The target is a polyhydroxyalkanoic acid system protein from Vibrionaceae.

Target sequence: MTILIERHHDRAHDDITMLSEKIAGQLEQEYGLTWSWHDDKMHIKHSAAKGFLHAEEGKITIQLQLMGFAAAFFATTIESHITEQLDKHLLAS

Starting minibinder sequence: STVKEKVASAMRKMIKAAKAGDDKKVMELLGKLLKENGSDFLSYLAESKEIFDLADELLDAIGDKKFRRPLKKPFSLLIIVHRLTKIFS

The two are predicted to dock like this:
Amino acid sequence: MTILIERHHDRAHDDITMLSEKIAGQLEQEYGLTWSWHDDKMHIKHSAAKGFLHAEEGKITIQLQLMGFAAAFFATTIESHITEQLDKHLLAS
Amino acid sequence: STVKEKVASAMRKMIKAAKAGDDKKVMELLGKLLKENGSDFLSYLAESKEIFDLADELLDAIGDKKFRRPLKKPFSLLIIVHRLTKIFS
């Protein structure tokens, strides 16, 4: 099950990069998320999902491939939550 | 009377059903929670000690070979998802 969300944004690329590294680093320590940059994409891996965040000029792309029970049961909720939070954060700015 | 209290109440009902071995009821209640308050559930799971502790208690009560750690991994993923959205806050 793959979730793909694209949104417009006007955030500075360096701000996104800095926040991404800060938040991913905290999640690595707390929940065992692994992450790495490949080009401008922050790739993430977790036992229940893998994917990336990609901040381009004017566009943010989030792709998550859900695995196992998360794909079967939580997929709709995860997609809705990301959509709602992005719309809230990006539209409110 | 708040959404947080509704989420906590639903979780306590799920825990009670899990302890009674009523796996069908647990999944029914979880499905209803996700349908009605799913986004708030993710927020509280990530941000509220009370809701996080109820989720832990639910997982312990399930203790279920049928569910073998499948909910634990998705629950931590739900927290990760919520926190990653903060990159854009």

All structures and effects described here are computed predictions, judged at the binding interface, and none has been measured.

With the paired edits L42S and I80S, predicted binding to the target is severely impaired. In the starting design, which serves as the parent, binder L42 rests against target H81, while binder I80 sits among target L27, Y31, L33 and H46. The mutant cannot be placed reliably on the target, so its contacts are unknown. Replacing large nonpolar side chains with small polar ones plausibly removes needed packing, but this mutant alone cannot divide the blame between the edits.

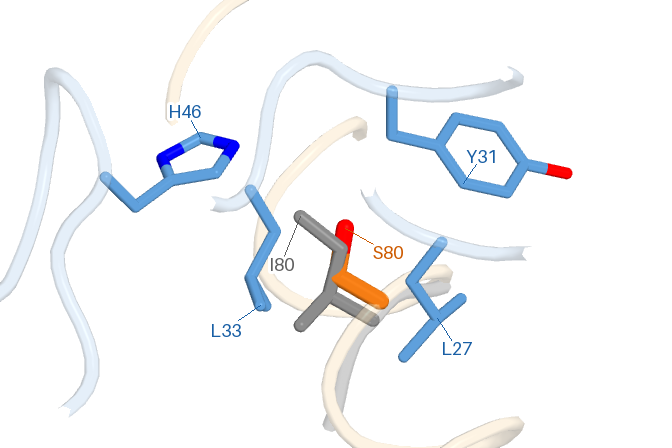
The I80S site, with the old side chain in gray, the new one in orange, and target L27, Y31, L33 and H46 in blue. Only one of the repeated predictions is pictured each time, with dashes for its possible hydrogen bonds; only those that persist from model to model count as bonds in the text.

For V81L, the computed verdict is a large loss. Binder V81, on helix 5, lies against target I78 and I82, and with leucine in its place no dependable bound arrangement emerges. Both side chains are hydrophobic, so the likely difficulty is shape: leucine reaches farther from the backbone and may not fit the space that valine occupies.

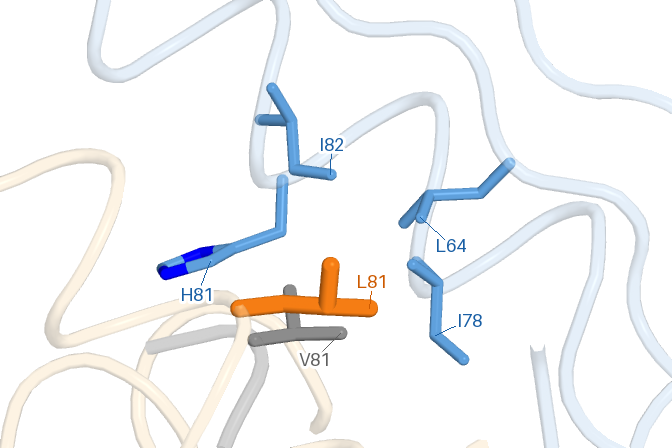
The V81L edit beside target L64, I78, H81 and I82.

The edit L30F greatly loosens the binder's predicted grip on the target. In the parent, L30 on binder helix 2 meets the rings of target F73 and F74. The mutant's position on the target is too uncertain for its contacts to be read. A rigid aromatic ring may be hard to accommodate in the interface as this parent arranges it.

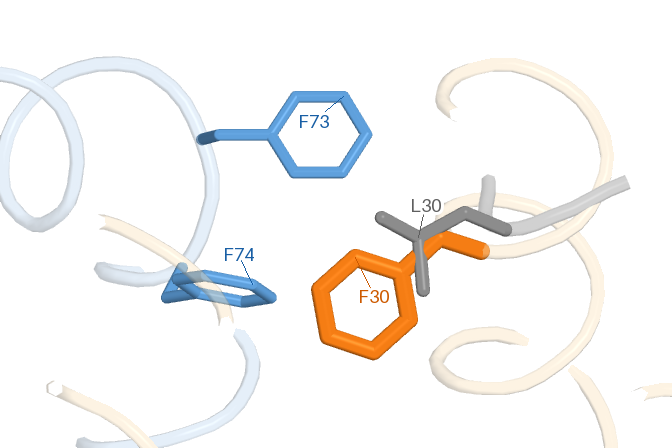
The L30F mutant laid onto the parent's pose, near target F73 and F74.

There is reason to expect that S39H makes binding much weaker. Binder S39, on helix 3, forms hydrogen bonds with target H81 and E84, and a backbone hydrogen bond also links it to H81. The mutant yields no trustworthy complex. A small hydroxyl group can bond at close quarters, and the bulkier imidazole ring probably cannot reproduce that geometry.

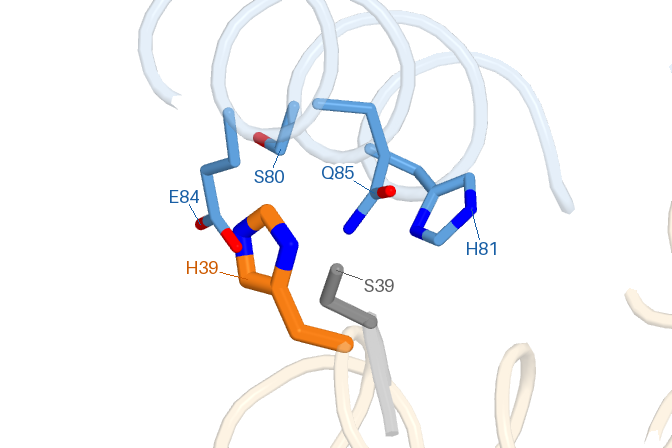
The S39H mutant superimposed on the parent's pose, with target S80, H81, E84 and Q85.

Relative to the parent, L42V is predicted to make a far better binder of the target. Binder position 42, also on helix 3, touches target H81 with either side chain, so the contacts do not explain the gain. One possibility is that leucine is too long here, and that a shorter residue lets the helix settle more comfortably against the target. L42V is carried forward, and this mutant becomes the parent.

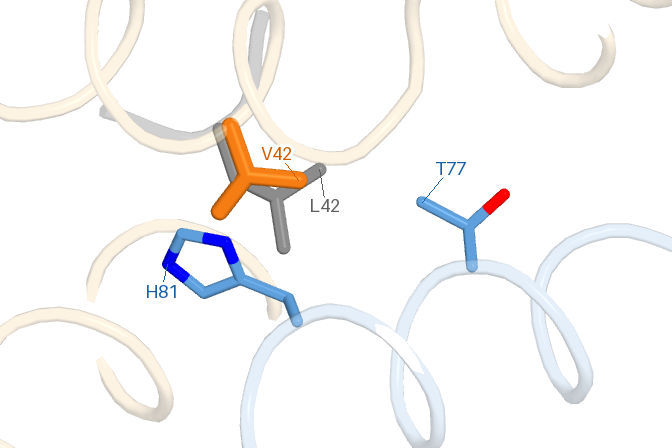
The L42V edit next to target T77 and H81.

Modelled binding is strongly impaired by L78V. Binder L78, on helix 5, spans target F74 and I78, whereas valine reaches only I78. Elsewhere, binder L30 loses its contact with target F74, and binder S76 its hydrogen bond to target H46. Leucine's length appears necessary to complete the packing around the target's F74 ring, and valine's lower preference for helices may add to the cost.

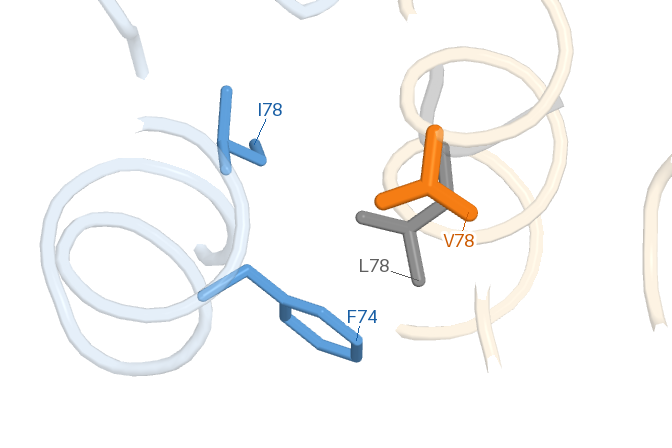
The L78V edit with target F74 and I78.

The computed verdict on V42A is neutral. Alanine still touches target H81, as valine does, which suggests that this contact needs little bulk. The hydrogen bond from binder S76 to target H46 disappears without an evident penalty. With no clear advantage to the mutant, the parent keeps V42.

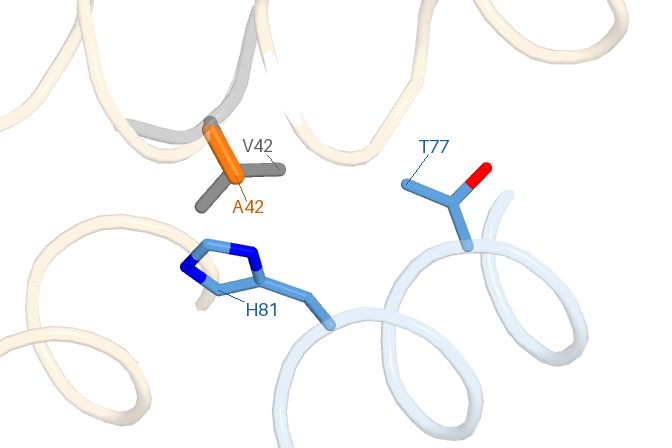
The V42A edit next to target T77 and H81.

When the binder is altered by I80L, its modelled hold on the target loosens. Leucine keeps the contacts with target L33 and H46 but gives up those that isoleucine makes with L27 and Y31. Binder L77 newly meets target H46, and binder L84 meets target I44, without making up the difference. Since the two side chains are isomers, the result points to the position of the branch: isoleucine, branched next to the backbone, seems to fill this site more completely.

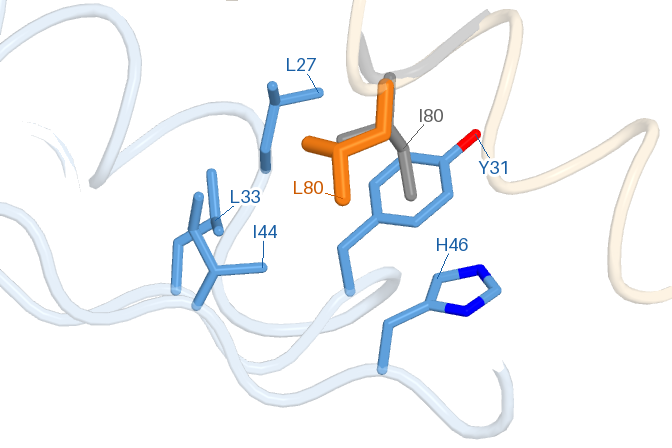
The I80L edit among target L27, Y31, L33, I44 and H46.

T85Y can be expected to make binding much weaker. The parent's T85, toward the end of helix 5, fits against target I82 and Q85. With tyrosine there, the prediction does not settle on a credible binding mode. The likeliest reading is that a large phenolic ring has no room where the two helices approach closely.

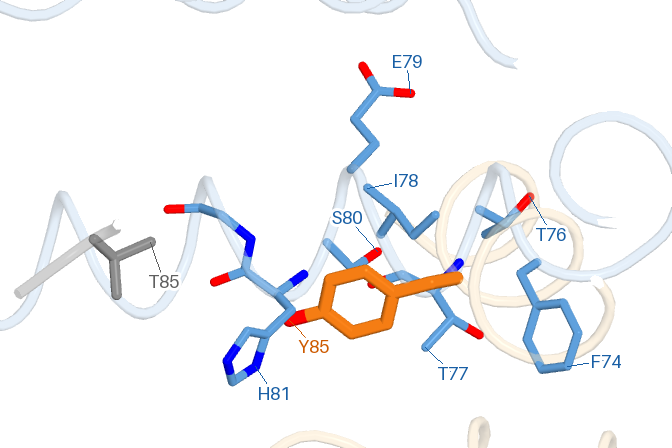
The T85Y mutant laid onto the parent's pose, along the target stretch that includes F74, T77, I78, H81 and I82.

Compared with the parent, the mutant bearing G31I and P70E is a better predicted binder. Binder G31, on helix 2, only grazes target F73, and isoleucine supplies a nonpolar side chain that lies against that ring. Binder position 70, on helix 5, contacts target F69 as either proline or glutamate. The surrounding packing shifts too: binder F67 gains a contact with target F69 as binder M27 loses it, and binder L30 and L34 no longer touch target F73. Isoleucine may cover F73 more effectively, and removing proline may ease the local helix geometry, but neither edit is tested alone. Both join L42V in the new parent.

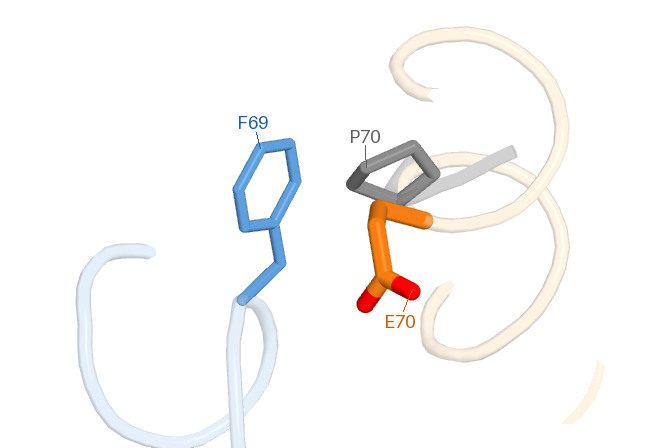
The P70E edit beside target F69.

On this parent, predicted binding is about preserved under L30F. Phenylalanine contacts target F74 just as leucine does, while binder F75 loses its contact with that ring and binder S39 gains packing against target H81. The same edit is very costly in the starting design, so its effect depends on context. Binder position 30 no longer touches target F73 in this parent and may have more room, although the difference cannot be traced to any single intervening edit. The parent retains L30.

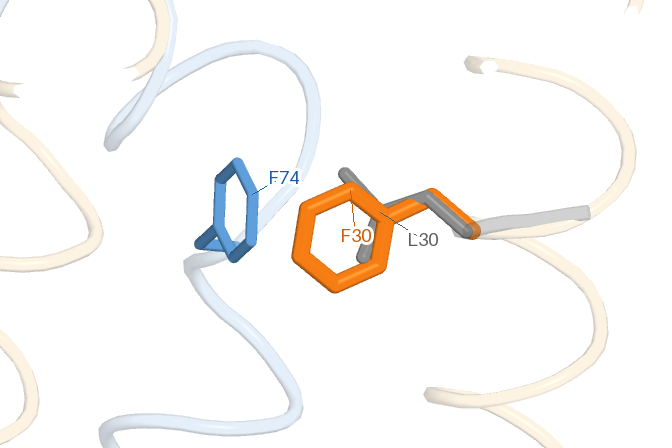
The L30F edit beside target F74.

For I80L on the present parent, the computed verdict is a loss. Leucine now touches only target L33, forfeiting isoleucine's contacts with L27, Y31 and H46, while binder L77 again picks up target H46. A penalty in both backgrounds strengthens the inference that this site recognizes the shape of isoleucine as well as its hydrophobicity.

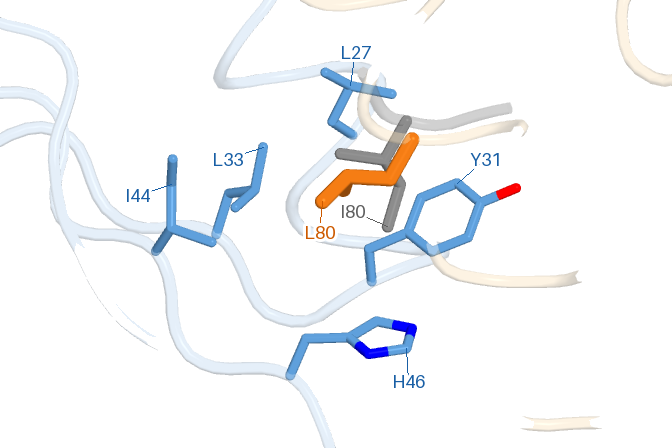
The I80L edit on the newer parent, with target L27, Y31, L33, I44 and H46.

Altering the binder by L84I and I87Y greatly loosens its predicted grip. At binder position 84, isoleucine keeps the contact with target L27 and adds L53. At position 87, the parent's isoleucine nestles against target I16, L19, S20 and I23, whereas tyrosine meets M18 and L19. Binder F88 gains target L19 and L53 but loses L90 and its backbone hydrogen bond to R11, and binder V81 parts from target I78. Tyrosine may be too large for the site that isoleucine fills, disturbing the end of helix 5, though a contribution from L84I cannot be excluded.

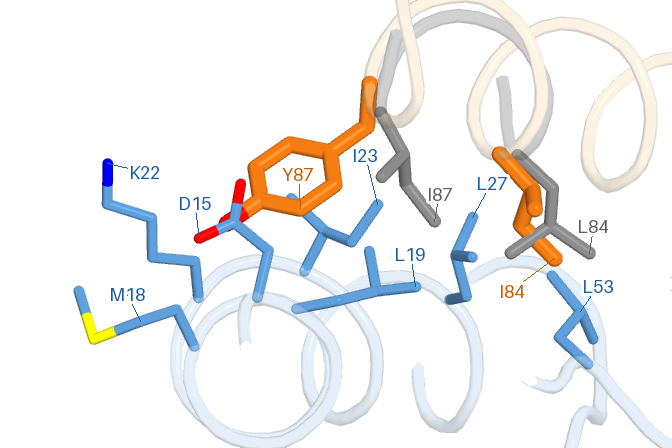
The I87Y and L84I edits with target D15, M18, L19, K22, I23, L27 and L53.

V42S is expected to make binding neither appreciably stronger nor weaker. Serine maintains the contact with target H81, while target I78 exchanges binder L78 and V81 for binder L77 as its partner. Alanine and serine have each matched valine, which suggests that compactness matters more than polarity at binder position 42. The result also makes I80S the likelier cause of the loss when it is paired with L42S, although the backgrounds differ. V42 stays in the parent.

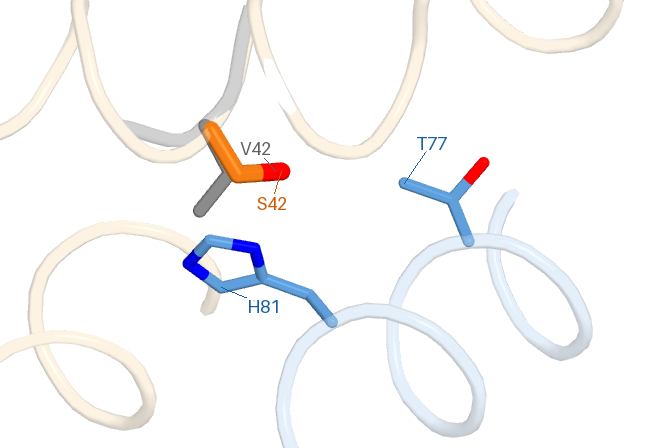
The V42S edit next to target T77 and H81.

Against the parent, M27Y with F88E makes a far poorer predicted binder. Binder position 27 touches target F73 as either methionine or tyrosine. The larger change is at binder position 88, where phenylalanine is surrounded by target H9, I16, I60, L86 and L90 and makes a backbone hydrogen bond to R11. Glutamate merely brushes target R11 and L19. Nearby, binder I87 loses target S20 and I23, and binder S89 loses target H89. New hydrogen bonds, from binder S76 to the backbone of target Y31 and from binder H82 to target Q85, do not compensate. Burying a carboxylate in a largely nonpolar pocket is costly, so F88E is the more plausible cause, but its effect is not isolated from that of M27Y.

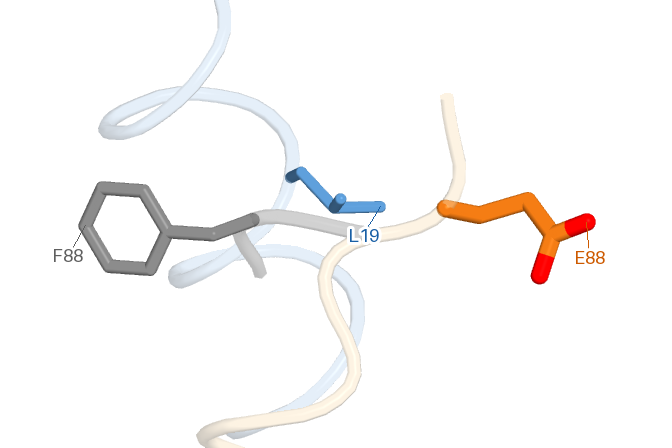
The F88E edit near target L19, with the parent laid onto the mutant's pose.

Under S89Q, computed binding to the target is essentially preserved. This residue ends the binder chain, just beyond helix 5, and touches target H89 as either serine or glutamine. A terminal position probably has enough freedom to accept a longer polar side chain without gaining from it. The edit is not carried forward.

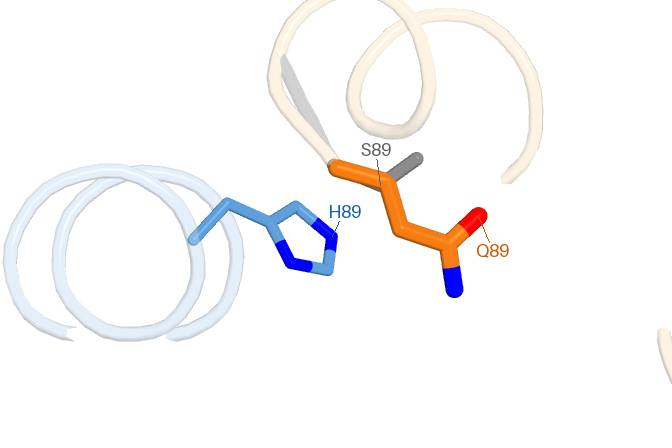
The S89Q edit beside target H89.

The best design overall carries L42V, G31I and P70E. It is predicted to bind far better than the starting design, and its interface is modelled with confidence.

Final sequence: STVKEKVASAMRKMIKAAKAGDDKKVMELLIKLLKENGSDFVSYLAESKEIFDLADELLDAIGDKKFRRELKKPFSLLIIVHRLTKIFS

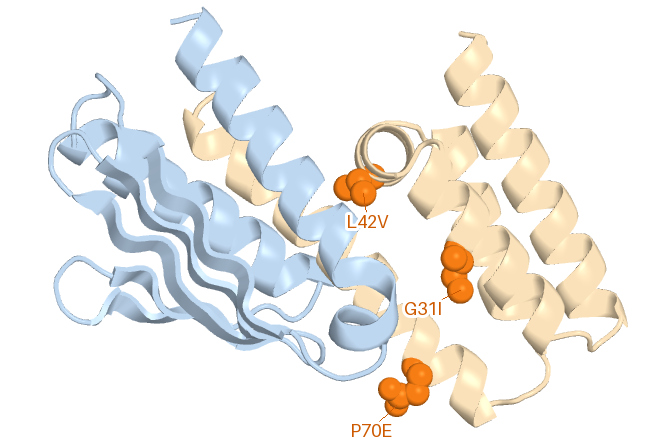
The whole final complex, with the target in pale blue, the binder in pale orange, and the side chains that differ from the start as orange spheres.

For this target, the predictions favor a binder whose helix 5 presents a closely fitted, mostly nonpolar face. They favor leucine at binder position 78 to span target F74 and I78, isoleucine at 80 for the site formed by target L27, Y31, L33 and H46, and compact valine and threonine at binder 81 and 85 against target I82. On the less direct evidence of paired edits, they also favor isoleucine at binder 87 and phenylalanine at binder 88 for the hydrophobic region around target I16.

Beside this face, the predictions favor small residues opposite target H81: a hydrogen-bonding serine at binder 39, and valine at binder 42, where alanine or serine does about as well. Binder I31 and E70 are favored as a pair against target F73 and F69. Binder position 89 accepts serine or glutamine, while position 30 tolerates phenylalanine only in a suitable background. The changes to avoid are added bulk at binder 39, 81, 85 and probably 87, leucine at 42 or 80, shortening to valine at 78, and probably a small polar residue at 80 or a negative charge at 88.